Swaps in a minibinder against an Agaricomycetes TPR-like protein

A phenylalanine on one of the target's helices was the landmark of this site, lying between a hydrophobic patch and several charged side chains. The target was a TPR-like protein from Agaricomycetes, possibly a single domain of it, and the binder had 70 residues. Every structure and every effect on binding described here was computed, and none was measured.

Target sequence: MSLLLPQGVFYHPHAVCGTLLDQYWPSLTTQMSTGWASSVTPQSSTTDPAEAEAMRCLEEGTVKLEEGDVHAAKSLYRRSNEIKKSASSLFNLGVTHYHLKEYDDAISAWKESIALQPSSPDTHTNLASAYIISPVSRPDLALHHLEIASSLSPEDPEIAFNHAAVLEATGKLEESLEKYKLSQQYGVDRASVHIRNVSAKILAKRAQETQKTGKAE

Starting binder: MSEEERREEIALAVRIVFSEGKVEKLERLLRSGGLSPRTRRRVARELEAEKAELLESIRELRRRQRRRRR

Here is the predicted structure of the unmutated complex.
Amino acid sequence: MSLLLPQGVFYHPHAVCGTLLDQYWPSLTTQMSTGWASSVTPQSSTTDPAEAEAMRCLEEGTVKLEEGDVHAAKSLYRRSNEIKKSASSLFNLGVTHYHLKEYDDAISAWKESIALQPSSPDTHTNLASAYIISPVSRPDLALHHLEIASSLSPEDPEIAFNHAAVLEATGKLEESLEKYKLSQQYGVDRASVHIRNVSAKILAKRAQETQKTGKAE
Amino acid sequence: MSEEERREEIALAVRIVFSEGKVEKLERLLRSGGLSPRTRRRVARELEAEKAELLESIRELRRRQRRRRR
């Protein structure tokens, strides 16, 4: 599991989101993604040796990442992308860059990934994390991507939690409280502490504003 | 304080919250069972390291906030 890596371990679940599902259904996922015309035959894709090799590299890269060999995973994801560029290979390549603290490269890979697949809440969430943790932090860009991720997955409690954290840190306390409450509603119990803390910050801010504006009573 | 100092404090605050989530997931993994003894030891070391980083991050944020009051 990616949890064996020194840092950024929990962002890997989005890179291997549904790892058990993806392991069991790689061909079903491909088939269902083209299912708009239900009679489309996938046999031509199974005869392409380059596509088969790209998929093999992608799958082996994930095995190496779960074993904790991030450098091997990065090489395999890069090779997969060189054979056949895809949103999935770019997403996973970005995860390996992020774990290696190569944040500019992670951002670059994830930006290419959303250019190919714009409606990926996980990619937007990962971009937000990279914009926060980079040596020159960009909280404005992080918040922008979290707004998109929340719009794409409004009931995802982990996205709501992360969105609330950036809102809180940038001073948008009322919006933060709303997002922490959504996160708690959908199953993130640790949000309760943050709801109390942000509520206290809101009350303190209102008390200070009342004192500064004076009271004509 | 400078724009750089403000950005660094924001990043630190967000990293603390993200780290809380990581600690929770590592603790859940250890409780769930099914890990080999070698893997369990690696996860336990990772958890202790993350807890130590979290505590230091909280201490650093408090130090920055105290300096601002001056």
């Amino acid at each position: 599991m990616s949890l064996l890596l020194p840092q950024g371990v929990f962002y890997h679940p989005h890179a291997v989101c549904g790892t058990l599902l993806d392991q069991y259904w790689p061909s079903l996922t491909t088939q269902m993604s083209t299912g708009w015309a239900s009679s489309v035959t996938p046999q031509s894709s199974t005869t392409d040796p380059a596509e088969a090799e790209a998929m093999r590299c992608l799958e082996e890269g994930t095995v190496k990442l779960e074993e904790g060999d991030v450098h091997a995973a990065k090489s395999l994801y890069r090779r997969s992308n060189e054979i056949k560029k895809s949103a999935s290979s770019l997403f996973n390549l970005g995860v390996t860059h992020y774990h290696l603290k190569e944040y500019d490269d992670a951002i670059s890979a994830w930006k290419e990934s959303i250019a190919l697949q714009p409606s990926s809440p996980d990619t937007h969430t990962n971009l937000a994390s990279a914009y926060i943790i980079s040596p020159v932090s960009r909280p404005d860009l992080a918040l922008h991507h979290l707004e998109i991720a929340s719009s794409l997955s409004p009931e995802d409690p982990e996205i709501a939690f992360n969105h609330a954290a950036v809102l809180e840190a940038t001073g948008k306390l009322e919006e933060s409280l709303e997002k922490y409450k959504l996160s708690q509603q959908y199953g993130v119990d640790r949000a309760s502490v943050h709801i109390r803390n942000v509520s206290a910050k809101i009350l303190a801010k209102r008390a200070q504003e009342t004192q500064k504006t004076g009271k004509a009573e | 304080m400078s724009e750089e100092e403000r950005r660094e404090e924001i990043a630190l605050a967000v990293r603390i919250v993200f780290s809380e989530g990581k600690v929770e997931k590592l603790e859940r993994l250890l409780r769930s069972g099914g890990l080999s003894p070698r893997t369990r030891r690696r996860v336990a070391r990772e958890l202790e390291a993350e807890k130590a980083e979290l505590l230091e991050s909280i201490r650093e944020l408090r130090r920055r906030q105290r300096r601002r009051r001056r």

The starting binder lay with its first helix across the site. Binder V17 rested on the phenylalanine, target F161, while binder I10, V14 and F18 made further hydrophobic contacts and binder E24 formed a salt bridge with target R190. Each design was made from the best so far, called the baseline, and compared with it. All swaps were in the binder.

After G21W, the binder was predicted to bind much more tightly. The glycine, in the first helix, had only grazed target F10, whereas the tryptophan packed against target E158, F161, V188 and R190. The pose shifted: binder E20 gained a salt bridge with target R190, and binder F18 left target S129. The large ring probably filled space that glycine had left empty. This design became the baseline.

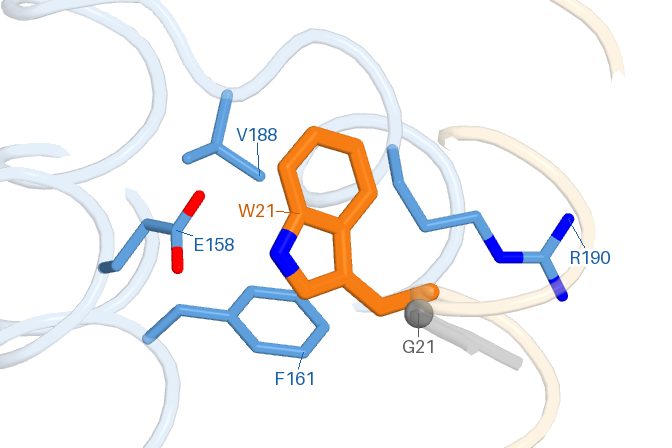
G21W beside target E158, F161, V188 and R190, with the old side chain in gray, the new one in orange and target residues in blue. The close-ups each come from a single predicted structure, whose polar contacts are dashed; the text counts only contacts that most of the models share.

The next design carried V14M, which greatly diminished predicted binding. The valine had sat against target I132 and V166, and with methionine the binder could not be placed reliably. A longer, flexible side chain may not have fitted where the compact valine did. The baseline stayed.

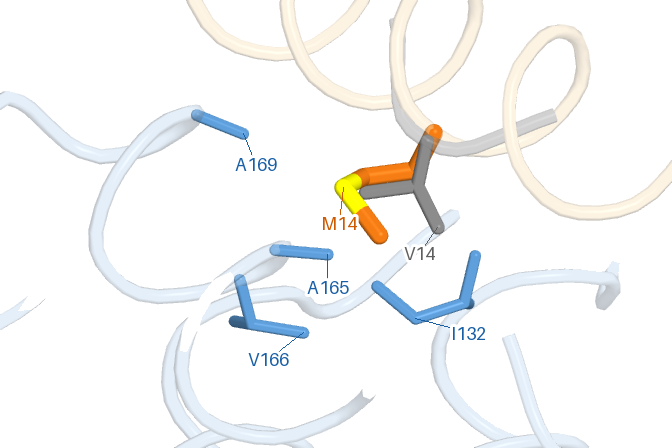
V14M with target I132, A165, V166 and A169.

With I10M, E24I and E50R swapped in, the binder ended up far weaker in the prediction. Binder I10 had touched target P139, A169 and T170, but methionine kept only A169. Binder position 24 lost target R190, and position 50, in the second helix, lost a glancing contact with target Q7. As the pose shifted, binder W21 also left target R190. Thinner packing at both ends of the interface was a plausible cause, and the swaps were dropped.

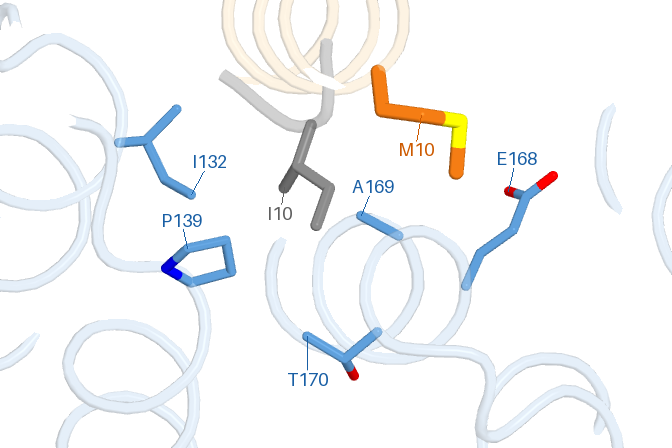
I10M with target I132, P139, E168, A169 and T170.

For E46A, the computed change in binding was a large decrease. This second-helix glutamate had only brushed target L4 and L5, and the alanine made no lasting contact. The pose shifted, but so small a loss of contact did not explain the result. Glutamate was retained.

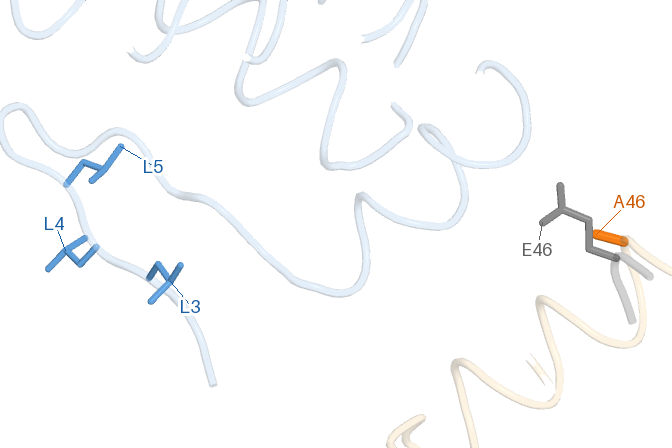
E46A near target L3, L4 and L5.

After V14A and K22R, the binder was expected to bind far more loosely. No dependable pose emerged to replace the packing of binder V14 on target I132 and V166, or the hydrogen bond from binder K22 to the backbone of target L5. Alanine may have been too small to fill the valine's place, although the two swaps could not be judged separately. The baseline was unchanged.

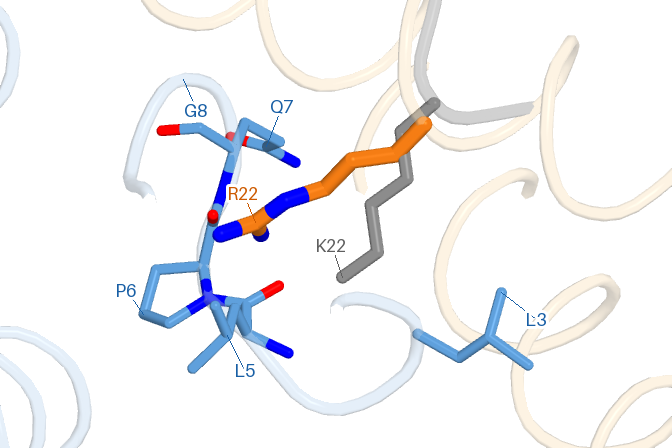
K22R laid onto the earlier design's pose, with target L3, L5, P6, Q7 and G8.

R7E, I10R and V17E were examined together, and they diminished predicted binding. The binder took a different pose, in which position 7 lost target S137 and P139 and position 10 had no stable partner. Binder V17 had lain on target F161, A165 and H194, while the glutamate met target T170 instead. Placing charges at two positions that packed on largely nonpolar surface probably disfavored the old pose. These swaps were discarded.

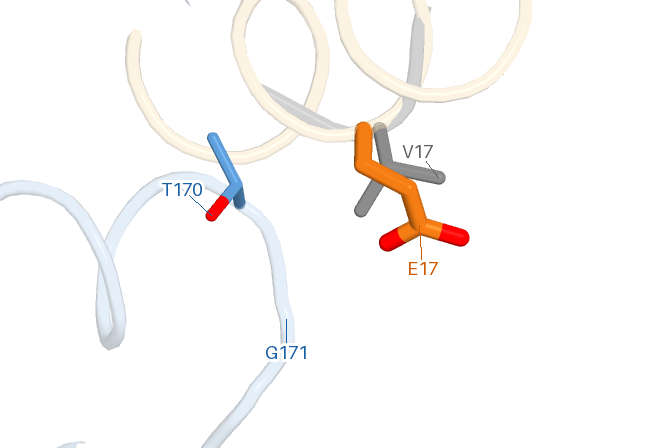
V17E with target T170 and G171, the old binder laid onto the new pose.

Swapping in A11L and R28K left a much weaker predicted binder. Binder A11 had packed on target I132, and binder R28 had formed a salt bridge with target D189. The new design had no trustworthy pose. Leucine may have crowded a close approach between the helices, or lysine may have served the salt bridge less well. Neither was kept.

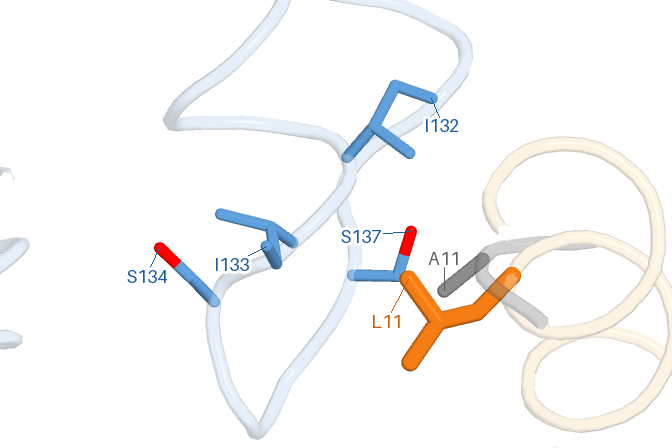
A11L with target I132, I133, S134 and S137.

For W21H with L29K, the computed change in binding was an increase. In a shifted pose, the histidine gave up the tryptophan's packing on target V188 and R190, but stayed on target E158 and F161 and added a hydrogen bond to E158. A smaller polar ring seemed well suited to a spot bordered by both an aromatic and an acidic residue. Binder position 29 had no stable contact before or after, though an indirect contribution remained possible. Both swaps entered the baseline.

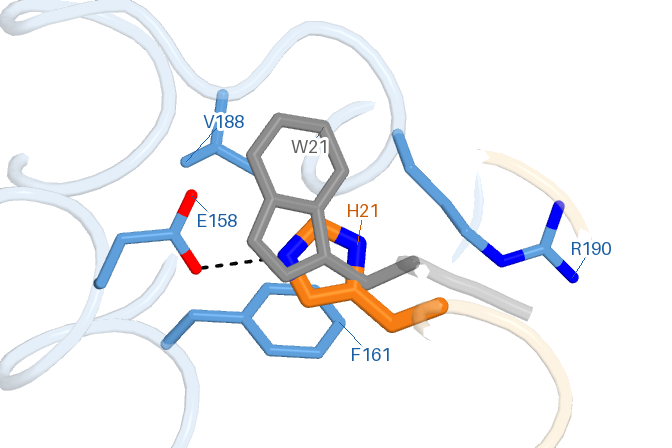
W21H with target E158, F161, V188 and R190.

After S19T, the binder was predicted to bind more loosely. The serine had no regular partner, and the threonine just reached target L4. The pose shifted, and binder F18 gained target P6 and Q7. These added contacts did not account for the decline, though threonine is generally less comfortable in a helix. Serine stayed.

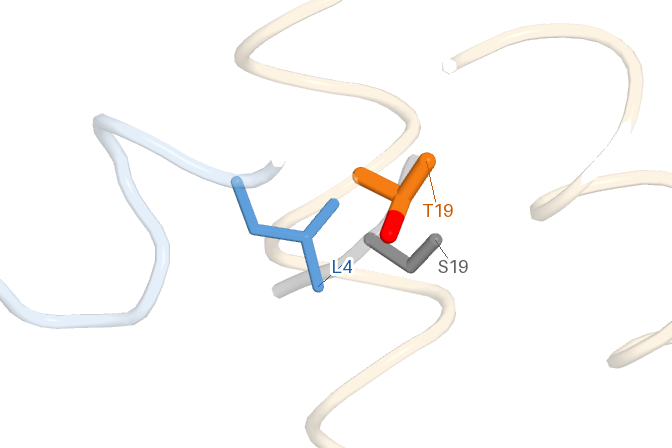
S19T near target L4.

The following design combined E8R, R15L and V17T, and its predicted binding was enhanced. Binder R15 had packed only on target I133, whereas leucine covered both I132 and I133, a natural match for two hydrophobic side chains. Threonine, similar in shape to valine, preserved the contacts of binder position 17 with target F161, A165 and H194. The new binder R8 lightly touched target I133 and S134, and the shifted pose brought binder R7 near the like charge of target R138. The leucine offered the simplest explanation, but it was not tested alone. All three were carried forward.

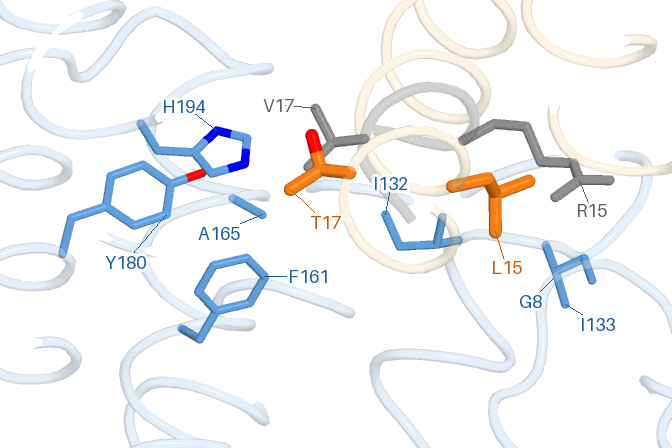
V17T and R15L with target I132, I133, F161, A165 and H194.

With I10K, K29F and E50K swapped in, the modelled binder ended up weaker. Lysine at binder position 10 kept target A169 but lost P139 and T170, as methionine had. Binder positions 29 and 50 remained without stable contacts. In the shifted pose, binder R8 gained hydrogen bonds to target S137 and the backbone of target I132 and S134, which apparently did not make up for the lost packing. The baseline stood.

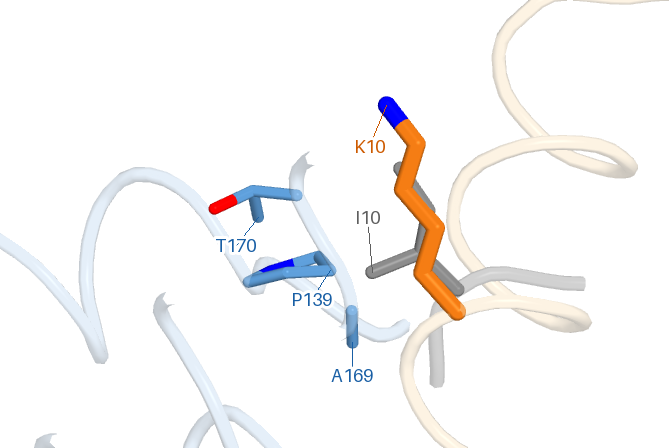
I10K with target P139, A169 and T170.

For F18Q with E53N, the computed change in binding was a decrease. Binder F18 had packed on target N162 and A165, and the glutamine traded this for a hydrogen bond to N162 as the pose shifted. Binder position 53 had no lasting contact in either form. The ring's broad surface may have been worth more than the hydrogen bond, and both swaps were set aside.

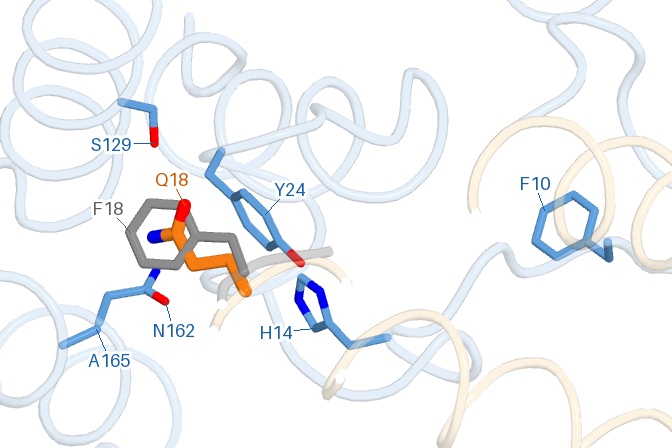
F18Q with target F10, H14, Y24, S129, N162 and A165.

After V14Y, L15M and E24D, the binder was expected to bind far more loosely. The tyrosine kept target I132 and V166, added A165 and hydrogen-bonded to S129. However, the pose shifted, binder position 15 lost target I132, and binder F18 lost target A165. The aspartate still touched target R190. The bulky tyrosine may have made its contacts at its neighbors' expense. None was adopted.

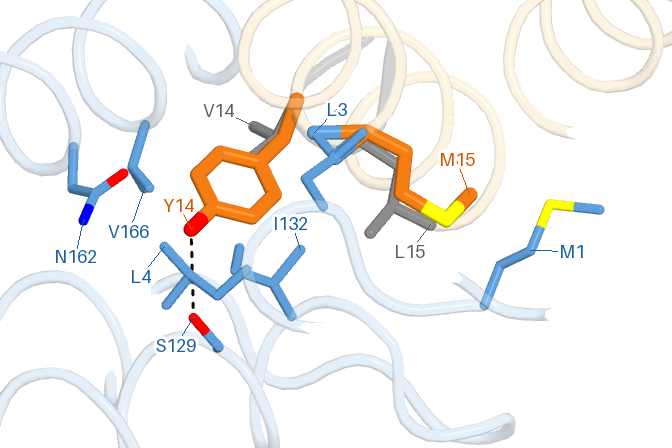
V14Y and L15M with target S129, I132, N162 and V166.

R7D, A13E, K22R and T39E were examined as a set, and they enhanced predicted binding. Aspartate at binder position 7 kept target P139 and lost S137, while removing the positive charge near target R138. Binder K22 had only skimmed target L5, but the arginine packed on target C17 and formed a salt bridge with target D22. Binder position 13 still grazed target A169, and position 39 had no stable contact. In the shifted pose, binder R8 hydrogen-bonded to target S137 and the backbone of target S134. Better charge matching was a likely reason, with no single swap isolated, and this became the baseline. K22R had also accompanied V14A, which made the alanine the likelier cause of that earlier loss.

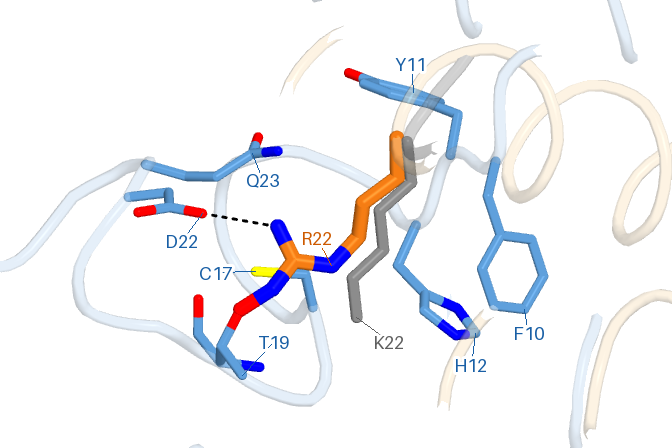
K22R with target F10, Y11, H12, C17, T19, D22 and Q23.

Swapping in V14N, L15Q, E24L and E50S gave a far weaker predicted binder. The polar residues at binder positions 14 and 15 lost their hold on target I132, I133 and V166. The binder adopted a different pose, with position 24 moving from target R190 to target P118 and I148, and position 50 still without a partner. Losing two central hydrophobic side chains probably undid the original fit. The swaps were dropped.

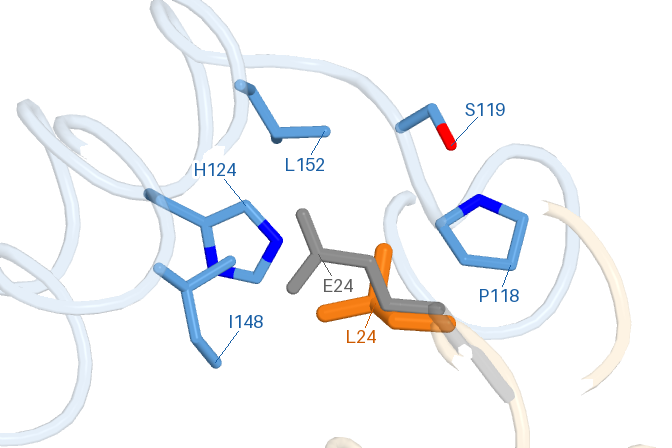
E24L with target P118, S119, H124, I148 and L152, the old binder laid onto the new pose.

The best design overall was the one that added R7D, A13E, K22R and T39E, and it also carried E8R, R15L, V17T, G21H and L29K relative to the start. It was predicted to bind far better than the starting binder, with a confidently modelled interface.

Final binder: MSEEERDREIALEVLITFSEHRVEKLERKLRSGGLSPRERRRVARELEAEKAELLESIRELRRRQRRRRR

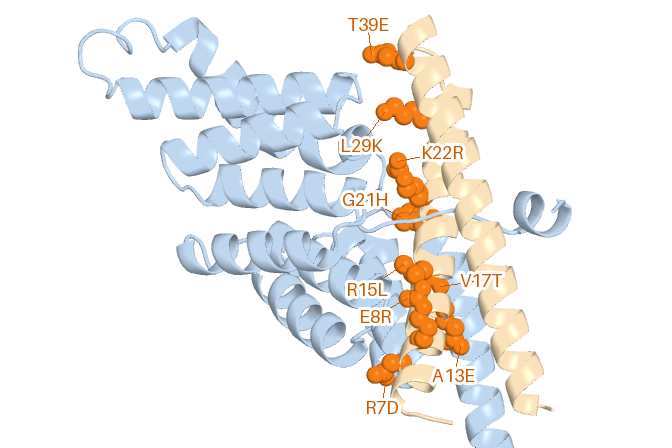
The final complex, with the target in pale blue, the binder in pale orange and the side chains that differ from the start as orange spheres.

The predictions favored a closely fitted, mostly hydrophobic face on the binder's first helix. Binder I10 covered target P139, A169 and T170, binder A11, V14 and L15 gathered around target I132, and binder F18 lay on target N162 and A165. Target F161 was best served by a small branched residue, valine or threonine, at binder position 17 and a ring at position 21, where histidine could also hydrogen-bond to target E158.

Around that face, the favored design had complementary polar residues: binder R8 at the target loop holding S134 and S137, binder E20 and E24 at target R190, binder R22 at target D22, and binder K25 at target E158. It also had no positive charge at position 7, near target R138. Much of this evidence came from combined swaps. The predictions argued most clearly against replacing binder V14, since every design with a larger, smaller or polar residue there fared far worse. They also disfavored long or charged replacements for binder I10, glutamine in place of F18, and the seemingly mild swaps S19T and E46A.